Antibody Fv designs against AF_2093

The target is AF_2093, an uncharacterized protein from Archaeoglobus fulgidus.

Target sequence: MDVEIVEELSKMLAGRKAVTEEEIRRKAIRCALKIMGARLVGIDAELIEDVTCSLIDCPITLKSLHFSEKVKIGDVLFYHPHVIKPEKEDFEQAYFEYKQSKKFLDAFDIMREVTDRFFEGYEAEGRYMRKYTKDGRNYYAFFSTIDDTFEDVDIHLRMVDEVDGDYVVIVPTENELNPFLKFFKQYSEDAKRAGLKIWVVNPDEKTIDPFIGYPKDFRLLKGFKN

Starting Fv: VH: EVQLVESGGGLVKPGGSLRLSCAASGFTFSFYWMSWVRQAPGKGLEWVGRIKSKEDGGTTDYAAPVKGRFTISRDDSKNTLYLQMNSLKTEDTAVYYCTTGYDFSRGWPLDYWGQGTLVTVSS VL: DIVMTQSPDSLAVSLGERATINCKSSQSVLYSSDNKNYLAWYQQKPGQPPKLLMYWASYRESGVPDRFSGSGSGAEFTLTISSLQAEDVAIYYCQQYYSTYTFGGGTKVEIK

Predicted complex (target, then binder):
Amino acid sequence: MDVEIVEELSKMLAGRKAVTEEEIRRKAIRCALKIMGARLVGIDAELIEDVTCSLIDCPITLKSLHFSEKVKIGDVLFYHPHVIKPEKEDFEQAYFEYKQSKKFLDAFDIMREVTDRFFEGYEAEGRYMRKYTKDGRNYYAFFSTIDDTFEDVDIHLRMVDEVDGDYVVIVPTENELNPFLKFFKQYSEDAKRAGLKIWVVNPDEKTIDPFIGYPKDFRLLKGFKN
Amino acid sequence: EVQLVESGGGLVKPGGSLRLSCAASGFTFSFYWMSWVRQAPGKGLEWVGRIKSKEDGGTTDYAAPVKGRFTISRDDSKNTLYLQMNSLKTEDTAVYYCTTGYDFSRGWPLDYWGQGTLVTVSS
Amino acid sequence: DIVMTQSPDSLAVSLGERATINCKSSQSVLYSSDNKNYLAWYQQKPGQPPKLLMYWASYRESGVPDRFSGSGSGAEFTLTISSLQAEDVAIYYCQQYYSTYTFGGGTKVEIK
Repeated sequence: MDVEIVEELSKMLAGRKAVTEEEIRRKAIRCALKIMGARLVGIDAELIEDVTCSLIDCPITLKSLHFSEKVKIGDVLFYHPHVIKPEKEDFEQAYFEYKQSKKFLDAFDIMREVTDRFFEGYEAEGRYMRKYTKDGRNYYAFFSTIDDTFEDVDIHLRMVDEVDGDYVVIVPTENELNPFLKFFKQYSEDAKRAGLKIWVVNPDEKTIDPFIGYPKDFRLLKGFKN
Repeated sequence: EVQLVESGGGLVKPGGSLRLSCAASGFTFSFYWMSWVRQAPGKGLEWVGRIKSKEDGGTTDYAAPVKGRFTISRDDSKNTLYLQMNSLKTEDTAVYYCTTGYDFSRGWPLDYWGQGTLVTVSS
Repeated sequence: DIVMTQSPDSLAVSLGERATINCKSSQSVLYSSDNKNYLAWYQQKPGQPPKLLMYWASYRESGVPDRFSGSGSGAEFTLTISSLQAEDVAIYYCQQYYSTYTFGGGTKVEIK
């Protein structure tokens, strides 16, 4: 289980000479979704910590990348493999990924708070995929970014059929509309046809709005007004 | 291959205006902070100003001698950096370089430079 | 503003000999969090734009010959050309990038 996630994460990071812990953590959550699907509801933060640690300090498989060396640039800590000396361009790529990862991680608790409020009265379970249950109806919420959702669209389309209930991806707002327009142009018809829902949280205003798909239970529509 | 090509330089009278352009290629322009640096004939290098990427807020910073007179802008769809120079003075006579350095939390040196374009401010 | 002072203004060195250029900043450019000096060196040949040689005081940019080395920390820095070649005739600038950018006045290196 941990080994399979670590090996998938190592494939995702293949060829990278510099990374941050934040990127590893963000991508570990995505790999865990790919490998575990709906069972991710039972996963706590400790599994993601263990997977992250295995790439930095404690390898658990021979197929794992091992980013054992540290370099601090400004206020950001980078990791790289022991025998590899990263070039300037490698740090540029890692810093770009760091900014994306930090945006997600900083917004995560707020997105969960807003989503919990939207599903007031539901029993909530799980962290990175959060299951909301009321009167036998289930909603599975996975927290991501719109850019990661674009990259992972096939996994999310699979999840719609895999879960016992409705599946929704929760993403934060972006500084620009372009990532949402890109997703809409390329995948909105496929997402609508499959029943994939994507809702957007504004972390500053603490609002949630539909981007793709509405809940089938019309009583939930009031939650989008606040 | 990274390329930065400045254009729009020329002769202008004091108090006049001029707009410089910098065409960028060979890298993902929208991810980079961009700067203007100038060099008066026979003199040293002087940083003029900088514009951040849109992801980092798109804000500008200027050196004191040009603040209020110069405006830096960018068009990411055309991979082009601009410098609008107003209220020009003879002291602004220089070769103007387009340059870039990606800022890692604190800063990165200016690692790519164009060939420059000459601006002459004279009566 | 951090003022950068270079010395000497010009330097004449025989082929194959050592050239030494000094740079002093009005404030420390050492960032304690990463323990790096935010100091760069540039080479500018006649009719050409500047070219980055060194960053973080002592790190050599890709493609720069091993004869170029940088040293120093805090507020005092040195660029050394261990064995001057004909193609090294240029003006050399130090630059801080700790807080915005400031360049030194330049040092012209010539062959004697």

Binder residues carry H: or L: for the heavy or light chain, and target residues have no prefix. Numbering is sequential along each chain, not by an antibody scheme.

The site combines a strand and loop, K72 to D75, with a helical surface where charged K88, E92 and K99 lie among aromatic F91, Y95 and F96. At the start, CDR-L1 hydrogen-bonds to the strand and loop, CDR-H1 and CDR-H2 meet the helical surface, and CDR-H3 and CDR-L2 reach both. All structures and effects here come from computed predictions, not measurements. Each design makes one or more swaps in the incumbent, the best design so far, and is compared with it.

1. H:S30R is predicted to be neutral. Neither serine nor the much longer arginine keeps a contact with the target from this CDR-H1 position. Elsewhere L:S33 loses its hydrogen bond to D75 at no evident cost, and the start remains the incumbent.

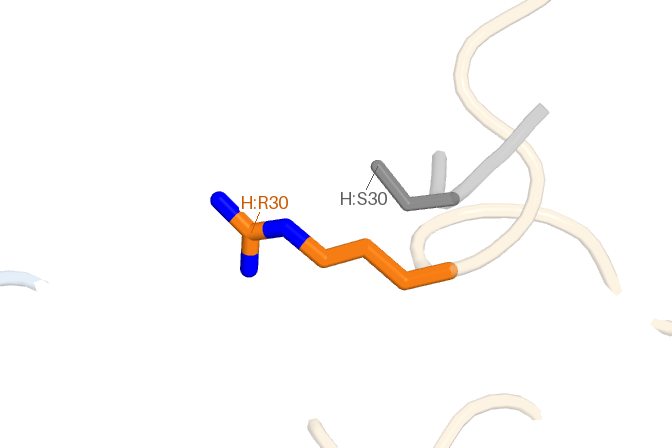
H:S30R, with the old side chain gray and the new one orange; target residues, blue in the close-ups, are too distant to appear here. Here and below, any dashes link polar atoms that lie close in one sampled model; only those that persist from model to model count as bonds in the text.

2. H:F31Y comes out behind in the prediction and is dropped. Either ring rests against F96 from CDR-H1, and the added hydroxyl finds no partner on the target. H:K54 gains a hydrogen bond to the N175 backbone, so the contacts do not explain the setback.

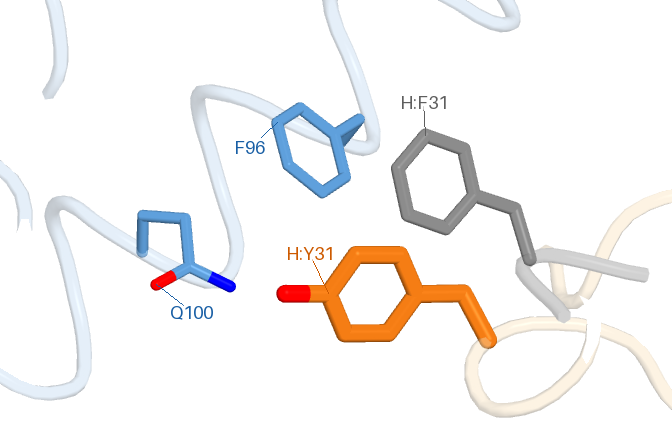
H:F31Y beside target F96 and Q100.

3. L:Y31S is predicted to be strongly deleterious and is discarded. This CDR-L1 tyrosine lies over G74 and D75 and hydrogen-bonds to D75; with serine, the Fv can no longer be placed reliably on the target. Serine keeps a hydroxyl but probably lacks both the reach to D75 and the flat surface that covers the backbone at glycine.

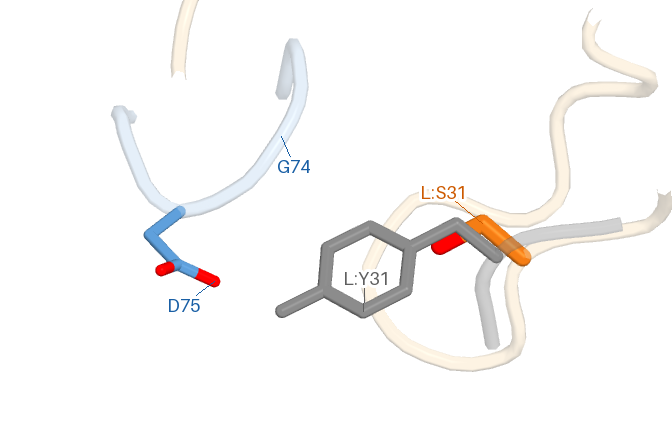
L:Y31S beside target G74 and D75.

4. H:Y102W/L:Y59T/L:R60L comes out level with the incumbent, which stays. In CDR-H3, tyrosine lies against E92 and Y95, whereas tryptophan meets only Y95, so the larger ring finds no new partner. The two CDR-L2 positions make no lasting contact before or after.

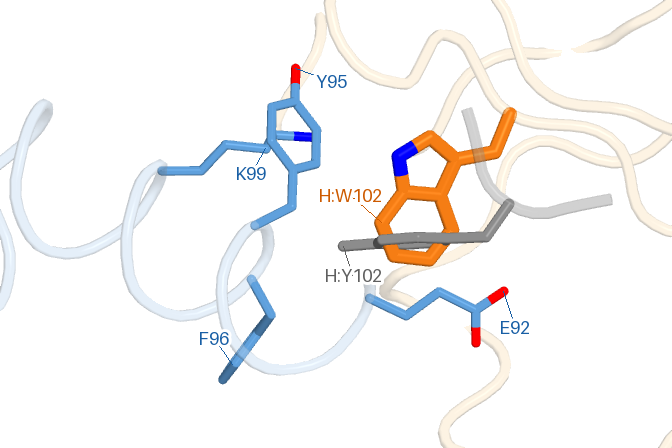
H:Y102W with target E92, Y95, F96 and K99.

5. H:T100R/L:K36R/L:Y59E comes out far ahead in the prediction and becomes the incumbent. Where threonine had no partner, H:R100 in CDR-H3 forms a salt bridge with E92, though it also approaches the like-charged K88. In CDR-L1, a lysine that only grazed V71, K72 and I73 gives way to an arginine that hydrogen-bonds to the K72 backbone. L:E59 brings an acid to the edge of K85, where tyrosine had no stable contact. Better polar pairing plausibly explains the gain, but no single swap can be credited.

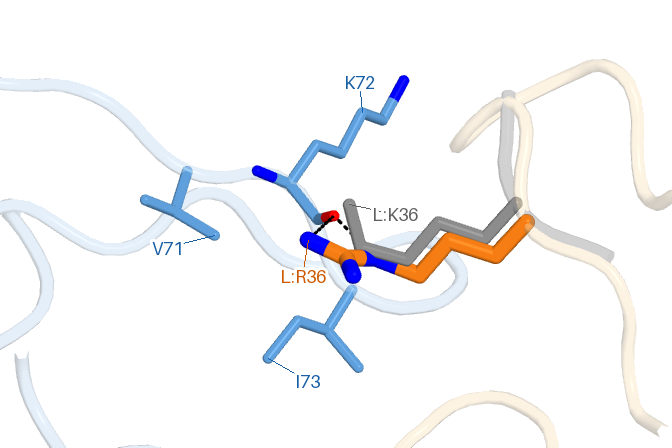
L:K36R with target V71, K72 and I73.

6. For H:F31Y/H:E55T the prediction is neutral, and neither swap is kept. The F96 contact persists. In CDR-H2, glutamate only skirted K99, Q100, K103 and N175, while threonine bonds to N175 through its own backbone, which needs no particular side chain. Other gains and losses may cancel: H:Y102 bonds to the E92 backbone, for example, while H:R100 loses its salt bridge.

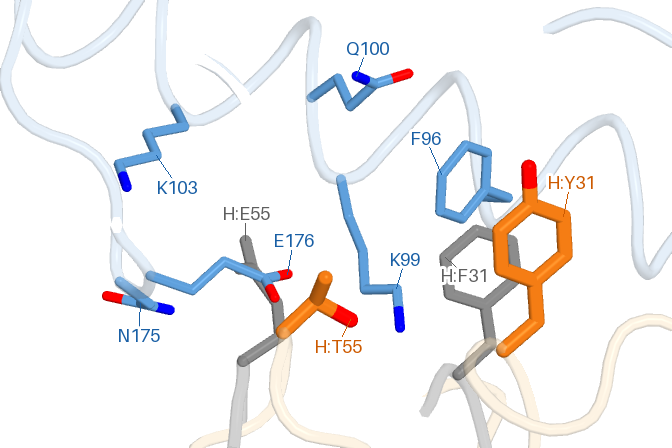
H:E55T and H:F31Y with target F96, K99, Q100, K103, N175 and E176.

7. H:F31Y/H:W108Y falls behind in the prediction and is set aside. The CDR-H3 tryptophan lies against K88 and E92 and hydrogen-bonds to E92, but tyrosine retains only the K88 contact. Losing the indole's breadth and NH donor is a plausible cause. However, H:F31Y, still against F96, is deleterious alone in design 2, and H:E55 now approaches the acidic E174 and E176, so the blame is uncertain.

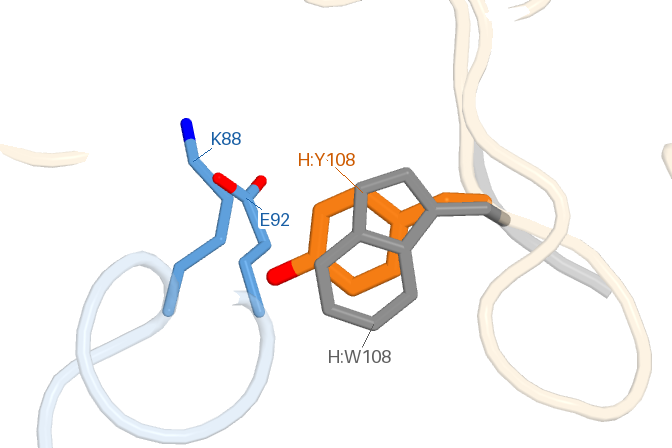
H:W108Y with target K88 and E92.

8. H:S30R/H:F31Y/H:S53T leaves the prediction about where it was, and the incumbent stands. This time H:R30 reaches E176 for a salt bridge. H:Y31 stays on F96, and H:T53 in CDR-H2 gives up serine's faint contact with K99. Among other shifts, H:Y32 loses its hydrogen bond to E92 and H:K54 leaves E176, which may offset the new charge pair.

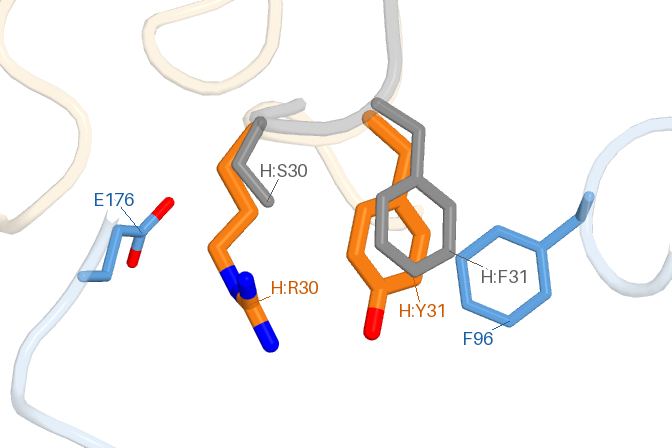
H:F31Y and H:S30R with target F96 and E176.

9. H:R106K/L:S62K is predicted to be beneficial, and both swaps are carried forward. In CDR-L2, lysine forms a salt bridge with E87 where the short serine had no partner. In CDR-H3, H:K106 brushes G74 just as arginine did. The new bridge is the likelier cause, though it is not tested alone, and H:E55 and H:Y102 also gain hydrogen bonds. The design advances despite losing the bridge from H:R100 to E92, which suggests that pair is dispensable.

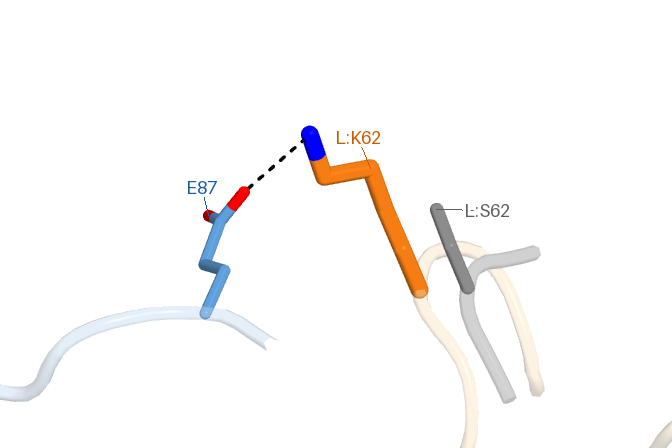
L:S62K beside target E87.

10. H:F31Y/L:N35E is neutral in the prediction and is not adopted. The ring still meets F96, and neither asparagine nor glutamate engages the target from this spot in CDR-L1. H:E55 trades a salt bridge with K103 for a hydrogen bond to Q100.

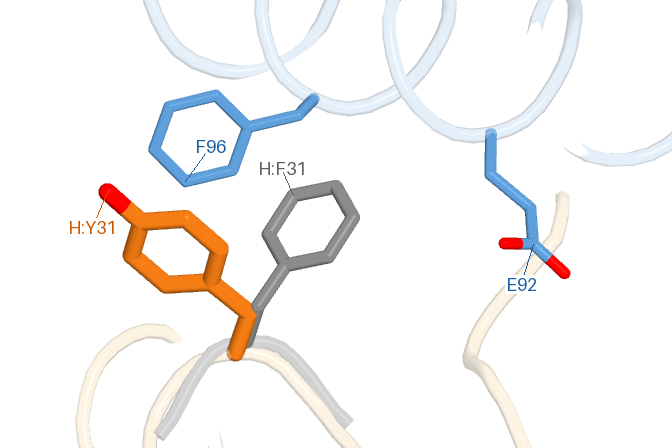
H:F31Y with target E92 and F96.

11. H:F31Y/H:G101S comes out slightly ahead in the prediction and takes over as incumbent. H:Y31 keeps the F96 contact, while neither glycine nor serine holds the target from this CDR-H3 position. Nearby, H:F104 and H:K106 settle against G74 and H:Y102 releases Y95 and the F96 backbone; H:E55 switches from K103 to K99. Serine may restrict the loop's flexibility, but the margin is small and that swap is not tested alone.

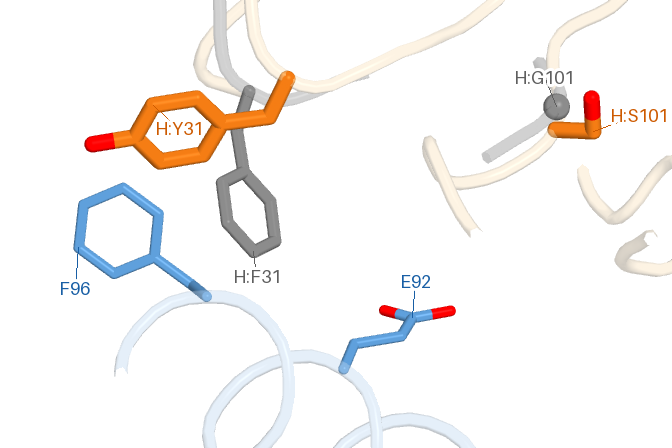
H:F31Y and H:G101S with target E92 and F96.

12. H:S105W/L:W56K lands far behind in the prediction and is rejected. In CDR-H3, where serine only skimmed Y95, tryptophan lies against G74 and bonds to Y95 through its own backbone. Yet H:F104 and H:K106 lose G74, and H:W108 loses I73. In CDR-L2, lysine scarcely reaches I73, which L:W56 covered. Crowding by the new ring and loss of nonpolar cover on I73 are both plausible causes, and they cannot be separated here.

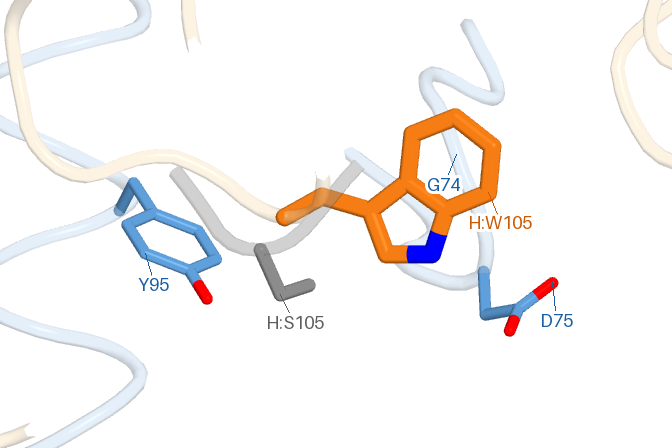
H:S105W with target G74, D75 and Y95.

13. L:N35E alone is predicted to be neutral, so the incumbent holds. The position again has no lasting contact with either side chain. H:E55 moves from K99 back to K103, and H:F104 and H:K106 leave G74, suggesting that those G74 losses alone do not account for design 12.

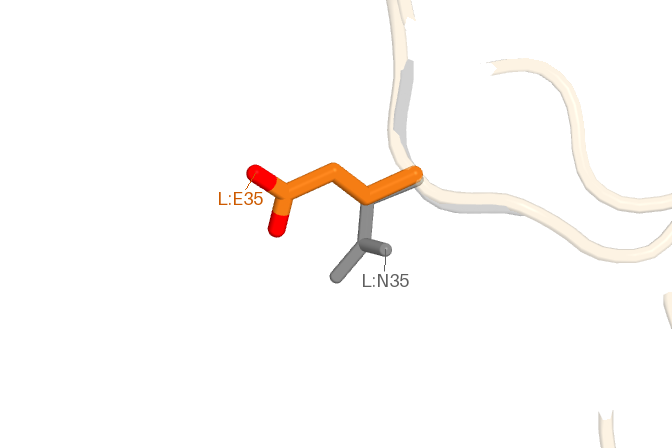
L:N35E, with no target residue near enough to draw.

14. With L:R60L, the prediction comes out level and the swap is not kept. Neither arginine nor leucine engages the target from this CDR-L2 position, which probably explains why removing the charge matters so little.

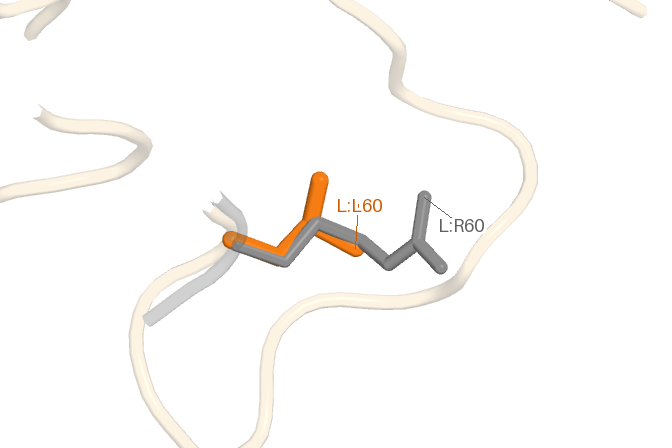
L:R60L, with no target residue near enough to draw.

15. L:N35E/L:R60L is predicted to be neutral as a pair, leaving the incumbent in place. Both positions remain without partners, and H:F104 slips off G74. Making the Fv more negative at these spots appears to offer nothing.

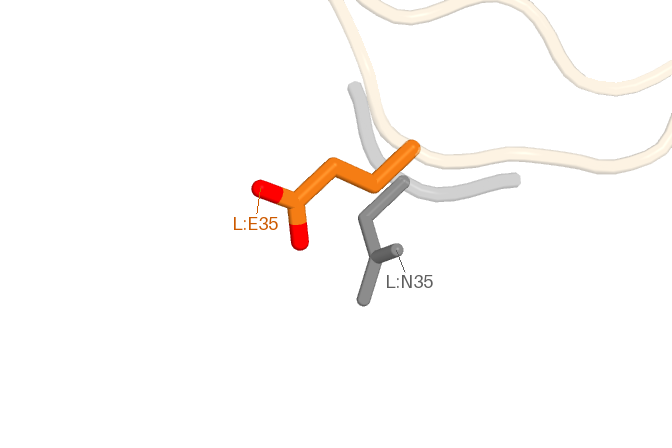
L:N35E, with no target residue near enough to draw.

The best design overall is design 11, which comes out far ahead of the start and has a confidently predicted interface. It carries H:F31Y/H:T100R/H:G101S/H:R106K and L:K36R/L:Y59E/L:S62K.

Final Fv: VH: EVQLVESGGGLVKPGGSLRLSCAASGFTFSYYWMSWVRQAPGKGLEWVGRIKSKEDGGTTDYAAPVKGRFTISRDDSKNTLYLQMNSLKTEDTAVYYCTRSYDFSKGWPLDYWGQGTLVTVSS VL: DIVMTQSPDSLAVSLGERATINCKSSQSVLYSSDNRNYLAWYQQKPGQPPKLLMYWASEREKGVPDRFSGSGSGAEFTLTISSLQAEDVAIYYCQQYYSTYTFGGGTKVEIK

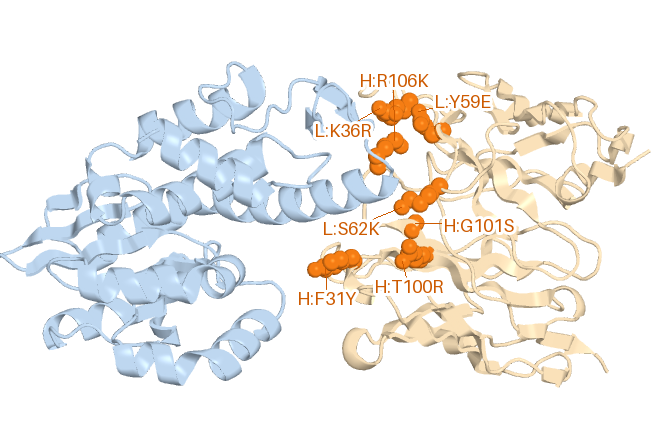
The final complex, with the target pale blue, the binder pale orange and side chains that differ from the start as orange spheres.

At the strand and loop, the predictions favor aromatic cover combined with hydrogen bonds. L:Y31 covers G74 and bonds to D75, and it has the clearest support from a single swap. L:S33, L:D34, L:R36 and L:Y38 bond to the backbone of K72 or G74, while L:W56, H:F104 and H:W108 surround I73 with large rings.

Along the helical surface and the loop before it, the predictions favor aromatics flanked by complementary charges. H:W108 meets K88, F91 and E92, H:F104 meets Y95, and H:Y31 meets F96, though tyrosine shows no advantage of its own over phenylalanine there. Acids face the lysines: L:E59 pairs with K85, L:E61 and H:D111 with K88, and H:E55 and H:D103 with K99. The basic L:K62 pairs with E87. Both clear advances add a salt bridge, but they come from combined swaps, and design 8 shows that a new bridge does not always help.

The predictions argue against shrinking L:Y31 to serine and, with less certainty about the individual swaps, against lysine for L:W56, tyrosine for H:W108 or a bulky ring for H:S105. The swaps tried at L:N35 and L:R60, which have no target partner, bring no predicted benefit.